The target is a Rieske domain-containing protein from Actinomycetota: MVKQKVCKLDELVSGKARRFEVGSRAIALVRIDDKVYAIGDKCSHADVSLSDGEVLCDTKEIECIRHASSFSLETGKPNTLPATQPVPVYVATVENGEVFIELN

The starting binder is a nanobody, numbered sequentially along its chain: QVQLQESGGGLVQPGGSLRLSCAASGFTFSDHNIYWVRQAPEKGLEWVSVIIYREGRTYYADSVKGRFTVSRDNAKNTLYLQMNSLKPEDAAQYYCAKRGRGRGGLGGLVRGQGTQVTVSS

Structure prediction before any mutation:
């Protein structure tokens, strides 16, 4: 597994998603307090960016703006129709105020 | 308290136009994605469009693409839906909506009372 620094934690707003290009992948980073989640930015149902969606902090989900569906930040699995295919999830860690992700 | 109030509905002939408005209050309007959804009699809610809080990008259902245009005026806390070339299948109660707390999906949106659009010859 390859571990890459993406950003500083202070660059992320808690409760919001932000798109990053990491290598050839578009990744949505989602910060909730001091924890960071990393999920593929492309919605599996529609050609839209998950980082445009609102974060549902209480349930750890991110909204897909097409049809207001949602995906688990922990598993990438869709929680509402019409989405049926998961999105990739990556391990994100915070070390000394810096955010890293593990790519496969 | 979140409030959304739709207006501008009415009766039009096929091919006609209407402009809906949605007055918003009780939340920071510019921080939220705002949706238009609609419901025809004996049918479930149908996603129509969304305008994104960042950069103002817009997305539409295939059934309305090219005919409907969503816009927002953040200074007036108002969302608009310009509906052109209306068809009988567009007849529905129209709602503006935003993501509330809790579960996702169309059922998790907070919406107003709606405004009726009727299309008949």
């Amino acid at each position: 597994m390859v571990k890459q620094k993406v950003c500083k934690l202070d660059e992320l707003v808690s409760g919001k998603a932000r798109r990053f290009e990491v290598g050839s992948r578009a990744i949505a980073l989602v910060r909730i307090d001091d924890k960071v989640y990393a999920i593929g930015d492309k919605c599996s149902h529609a050609d839209v960016s998950l980082s445009d969606g609102e974060v549902l902090c209480d349930t750890k989900e991110i909204e897909c703006i097409r049809h207001a569906s949602s995906f688990s930040l922990e598993t990438g699995k869709p929680n509402t129709l019409p989405a049926t295919q998961p999105v990739p999830v990556y391990v994100a860690t915070v070390e000394n105020g810096e955010v890293f992700i593990e790519l496969n | 308290q979140v409030q959304l109030q739709e207006s501008g509905g009415g009766l039009v002939q096929p091919g006609g136009s209407l402009r809906l408005s949605c007055a918003a209050s009780g939340f920071t309007f510019s921080d939220h994605n705002i949706y238009w959804v609609r419901q025809a009699p004996e049918k479930g809610l149908e996603w129509v469009s969304v305008i994104i809080y960042r950069e103002g990008r817009t997305y539409y259902a295939d059934s309305v693409k090219g005919r409907f245009t969503v816009s927002r005026d953040n200074a007036k806390n108002t969302l608009y839906l310009q509906m052109n070339s209306l068809k009988p299948e567009d007849a529905a109660q129209y709602y503006c909506a935003k993501r509330g707390r809790g579960r996702g999906g169309l059922g998790g949106l907070v919406r107003g009372q709606g405004t009726q659009v009727t299309v008949s010859s």

All structures and binding outcomes here are computational estimates, and none has been measured.

## Round 1: N33R

The binder's Asn33, in CDR1, hydrogen-bonds to the backbone of target Asp52, and its own backbone bonds to target Glu54. How does arginine fare near these acids?

N33R brings a large predicted loss. The binder can no longer be placed reliably, so we can only infer that the long side chain does not fit.

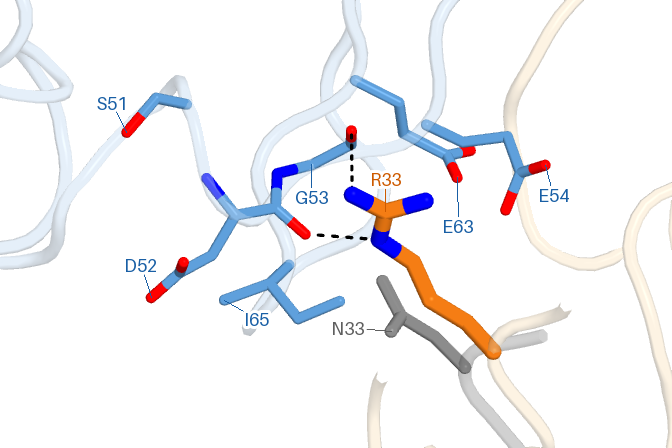
N33R, with the old side chain gray, the new one orange and target residues, including Asp52 and Glu54, blue. Throughout, dashed lines are the polar contacts of just the one model drawn; the text goes by what most predictions agree on, which may be fewer bonds.

## Round 2: H32Y

Next door, the binder's His32 hydrogen-bonds to target Glu54. Can tyrosine do the same job?

Predicted binding is sharply reduced by H32Y. Tyr32 finds no lasting partner, and binder Trp47 loses its bond to the backbone of target Ile65. Tyrosine probably holds its donor too far out for Glu54.

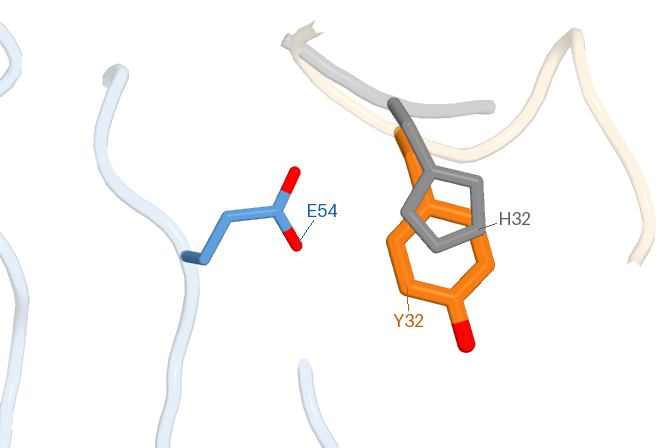
H32Y beside target Glu54.

## Round 3: I52L

In CDR2, the binder's Ile52 rests against target Asp52 and Ile65. Does it matter if I52L moves the side chain's branch point?

It does: the variant is a better predicted binder and becomes the parent sequence. Leu52 touches the same residues, while the backbone of binder Gly104 gains a hydrogen bond to target Glu61. Leucine may fit more comfortably, though its own contacts do not explain the gain.

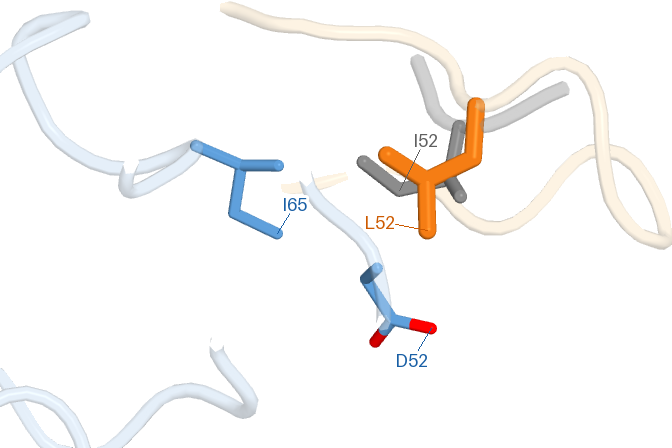
I52L with target Asp52 and Ile65.

## Round 4: R99Y

The binder's Arg99, in CDR3, lies against target Glu54 and Leu56, forms a salt bridge with Glu63 and bonds to the Ala68 backbone. What happens with an aromatic ring here?

R99Y is predicted to be harmful. Tyr99 keeps the backbone bond and leans on Leu56, Glu63 and Ala68, but the salt bridge is gone. Perhaps bulk among these acids costs more without a charge to offset it.

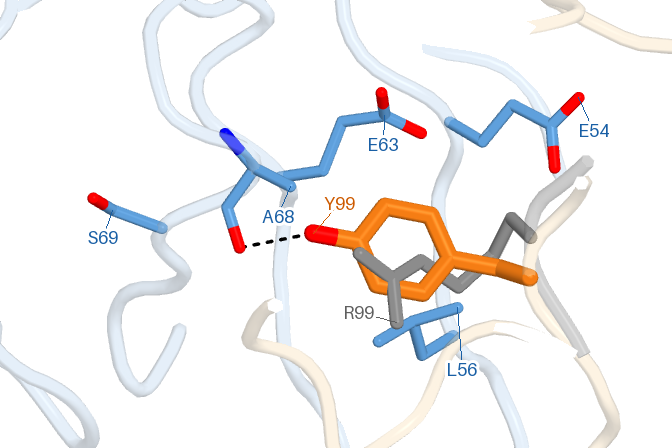
R99Y among target Glu54, Leu56, Glu63 and Ala68.

## Round 5: R101H

The binder's Arg101 forms a salt bridge with target Asp58. What does a shorter, mostly neutral histidine change?

With R101H, predicted binding is essentially unchanged, and the parent sequence stays. His101 only grazes Asp58, suggesting that the bridge contributes little.

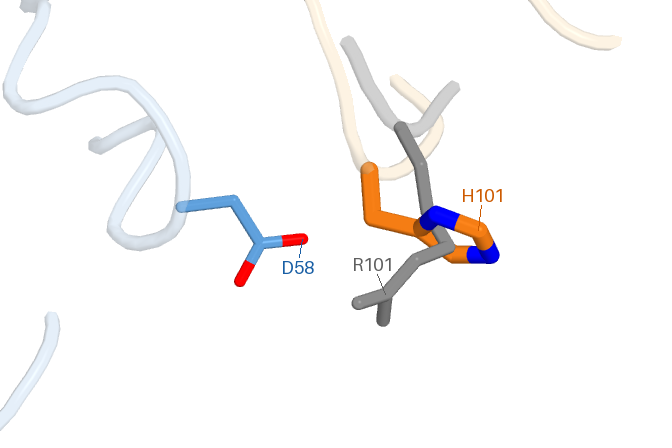
R101H near target Asp58.

## Round 6: Y35T

The binder's Tyr35, in CDR1, hydrogen-bonds to target Glu63 and presses against it and Ala68. Threonine also has a hydroxyl, so will it serve?

Y35T gives a much poorer predicted binder. Thr35 makes no stable contact, and the bond from binder Gly104 to target Glu61 disappears. The hydroxyl apparently needs the ring's reach.

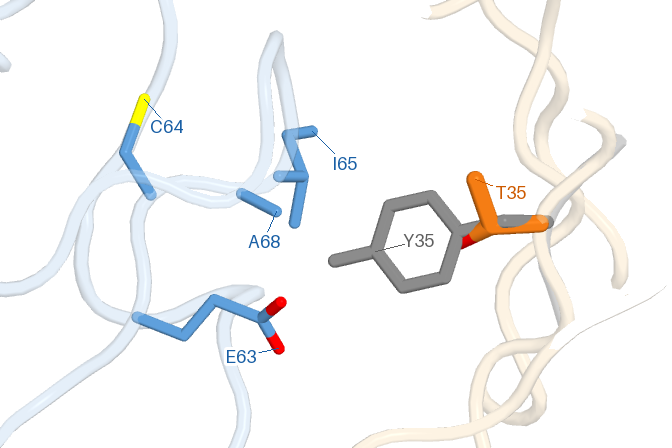
Y35T with target Glu63, Ile65 and Ala68.

## Round 7: G104A

The binder's Gly104 meets target Glu61 through a backbone hydrogen bond. What comes of adding a methyl group with G104A?

The result is a predicted loss. Ala104 lacks that bond and merely brushes target Glu61, Ala68, Ser70 and Thr80. Glycine may permit a CDR3 shape that alanine resists.

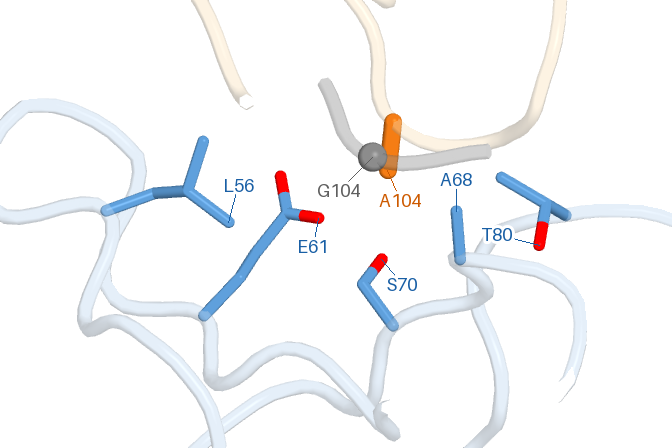
G104A near target Glu61, Ala68, Ser70 and Thr80.

## Round 8: R54Y

From CDR2, the binder's Arg54 hydrogen-bonds to the target backbone at Ala17 and Ser51. How does tyrosine compare?

R54Y reduces predicted binding. Tyr54 has no persistent contact, although binder Val50 now meets target Ile65. The likely cost is giving up the backbone bonds with no local replacement.

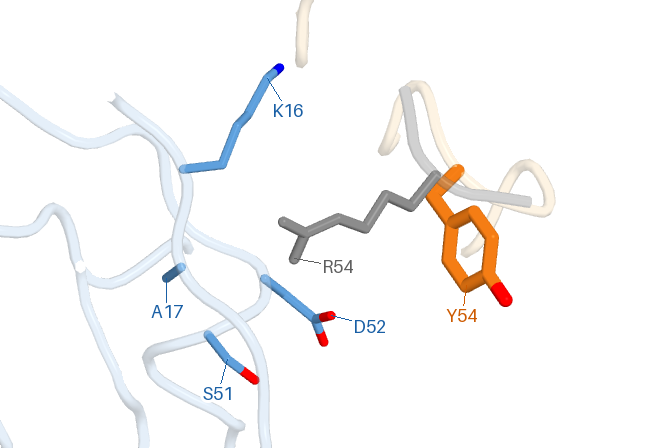
R54Y with target Lys16, Ala17 and Ser51.

## Round 9: L52R

The binder's Leu52 sits against Ile65 and the acidic Asp52 of the target. What if L52R supplies a positive charge?

The substitution is predicted to be very harmful. Arg52 does form a salt bridge with Asp52 and a bond to its backbone, but binder Arg54 loses its bond to target Ser51. These contacts hardly explain so large a loss; stripping water from a bulky charged group may cost more than the pairing returns.

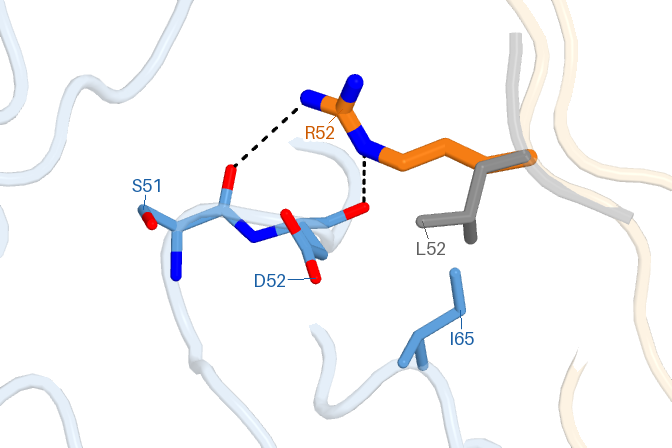
L52R beside target Ser51, Asp52 and Ile65.

## Round 10: R99G

Recall that the binder's Arg99 engages target Glu54, Leu56, Glu63 and Ala68. What follows when R99G removes the side chain altogether?

We get a predicted gain, and this variant becomes the parent sequence. Gly99 scarcely meets the target, and binder Tyr35 and Trp47 give up some packing. However, the backbone of binder Gly100 now bonds to target Glu54, binder Tyr59 bonds to target Asp52, and binder Val50 reaches target Ile65. Glycine plausibly lets CDR3 settle in a way that neither arginine nor tyrosine allows.

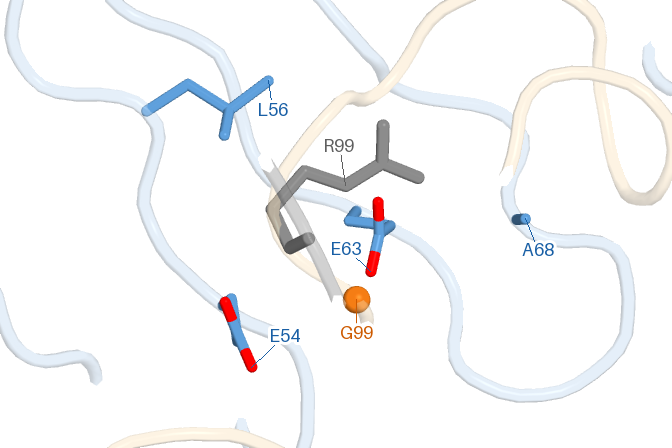
R99G with target Glu54, Leu56, Glu63 and Ala68.

## Round 11: G105Y

The binder's Gly105 skims target His67, Ala68, Ser69, Thr80 and Leu81. Would a large ring suit this spot?

G105Y makes a poorer predicted binder, even though Tyr105 settles against target His67 and Pro82. The loop's flexibility may be worth more than the added packing.

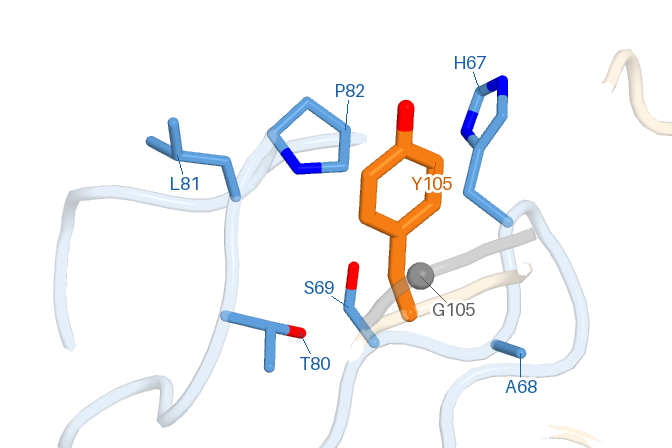
G105Y among target residues including His67, Ala68 and Pro82.

## Round 12: L106E

The binder's Leu106 shares a backbone-to-backbone hydrogen bond with target His67. Does its side chain matter, if L106E makes it acidic?

Predicted binding is greatly reduced. Glu106 loses hold of the target, and binder Tyr35 and Gly102 lose their bonds to target Glu63. Repulsion from the acidic surface may displace the loop.

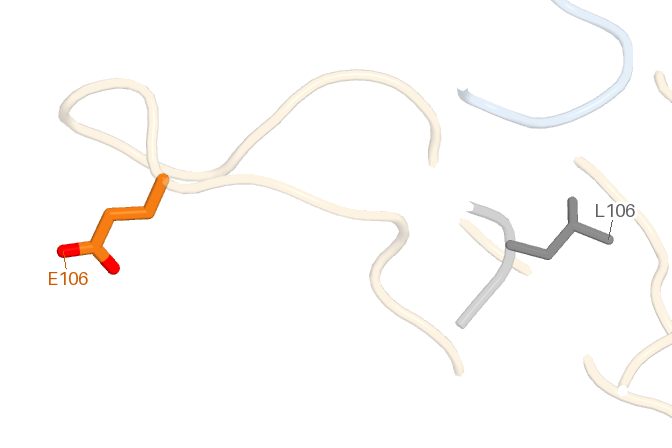
L106E, with the old binder laid onto the new pose and no target residue near enough to draw.

## Round 13: R54W

In the current parent sequence, binder Arg54 bonds to the backbone of target Ala17. What does tryptophan do in its place?

R54W is predicted to be harmless, but is not carried forward. Trp54 lies against target Lys16, and binder Tyr53 gains a bond to the backbone of target Gly15. Unlike tyrosine in the earlier parent sequence, this ring finds a replacement contact, which may balance the exchange.

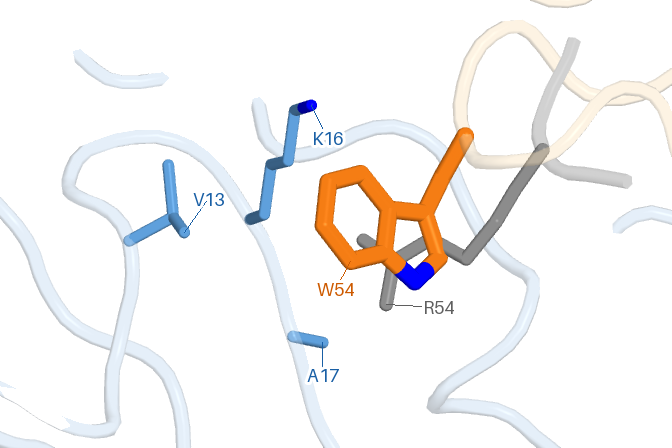
R54W with target Val13, Lys16 and Ala17.

## Round 14: L52T

The binder's Leu52 still touches target Asp52 and Ile65. How will a small polar residue behave here?

L52T leaves predicted binding about the same, so leucine stays. Thr52 keeps the Asp52 contact but lets go of Ile65. The position seems to accept several compact, uncharged side chains.

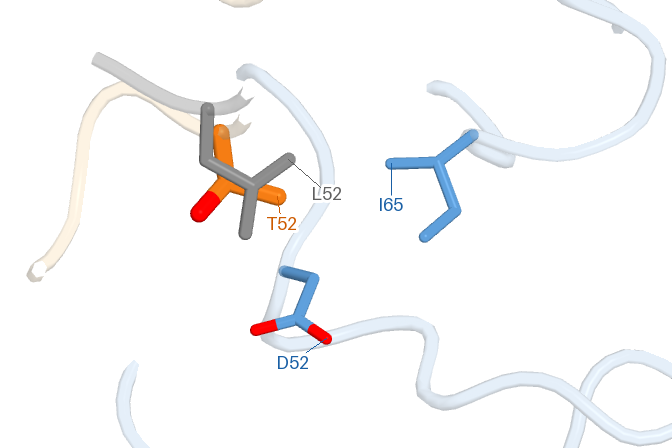
L52T beside target Asp52 and Ile65.

## Round 15: R57K

The binder's Arg57, in CDR2, forms a salt bridge with target Asp52. Is lysine equivalent?

R57K brings neither a predicted gain nor a loss, and is not kept. Lys57 only just reaches Asp52, so the close pairing appears dispensable, although the charge may still matter.

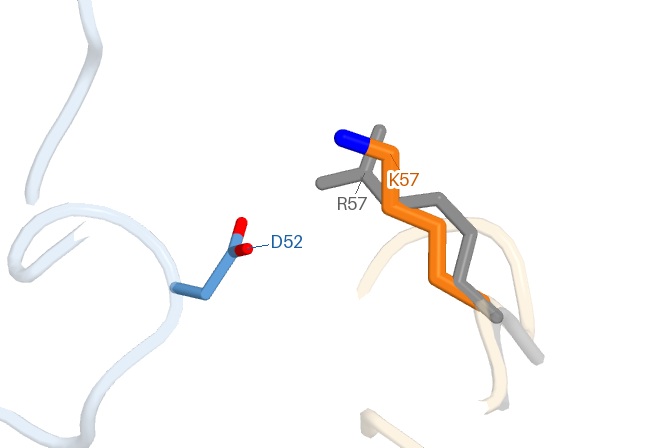
R57K near target Asp52.

## Round 16: Y59R

The binder's Tyr59 hydrogen-bonds to target Asp52 and rests on Ile65. What happens when Y59R trades the ring for a charge?

Predicted binding is roughly unchanged, and the parent sequence stands. Arg59 forms a salt bridge with Asp52 but leaves Ile65, and the effects probably cancel.

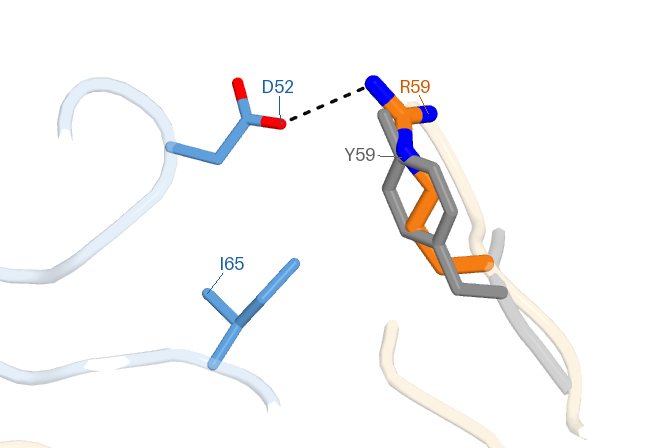
Y59R with target Asp52 and Ile65.

## Round 17: V50E

The binder's Val50 contacts target Ile65, next to target Arg66. How does glutamate do here?

V50E causes a large predicted loss. Glu50 still touches Ile65, but binder Tyr35 no longer does, and binder Gly102 loses its bond to target Asn79. A carboxylate is probably costly to bury against this nonpolar side chain.

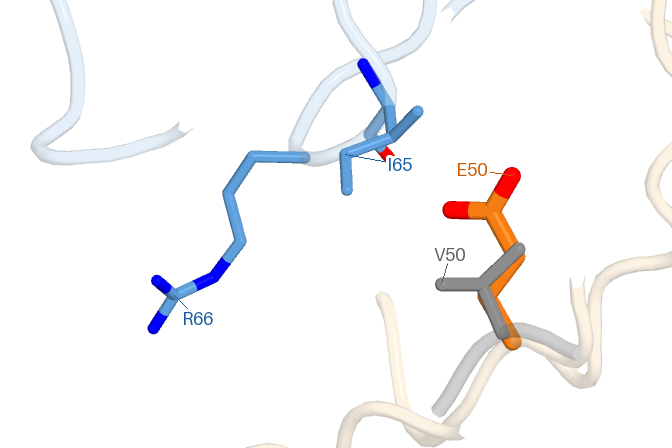
V50E beside target Ile65 and Arg66.

## What the target favors

The best design carries I52L and R99G: QVQLQESGGGLVQPGGSLRLSCAASGFTFSDHNIYWVRQAPEKGLEWVSVILYREGRTYYADSVKGRFTVSRDNAKNTLYLQMNSLKPEDAAQYYCAKGGRGRGGLGGLVRGQGTQVTVSS

It is a far better predicted binder than the start, with moderate confidence in its modelled interface.

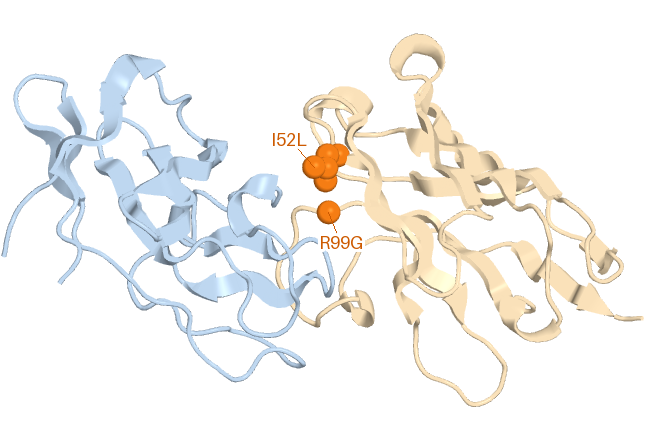
The final complex, with the target pale blue, the binder pale orange and the substituted positions as orange spheres.

So what does this target want? In the binder's CDR1, the predictions favor His32 and Asn33 as compact hydrogen-bonding partners around target Glu54, and Tyr35 for its reach to target Glu63. Around target Ile65, they favor modest, uncharged side chains such as binder Val50 and Leu52.

In CDR3, they favor glycine at 99, 104 and 105, and leucine over glutamate at 106. This loop works largely through its backbone, which bonds to target Glu54, Glu63, His67, Ser70 and Asn79. Binder positions 57, 59 and 101 tolerate the substitutions tried, while 54 seems to need a side chain that reaches target Lys16 or Ala17.

The predictions argue against arginine at binder positions 33 and 52, glutamate at 50 and 106, and added bulk at the tested CDR3 glycines. Even on this acidic surface, they appear to reward fit and backbone hydrogen bonds more than extra salt bridges.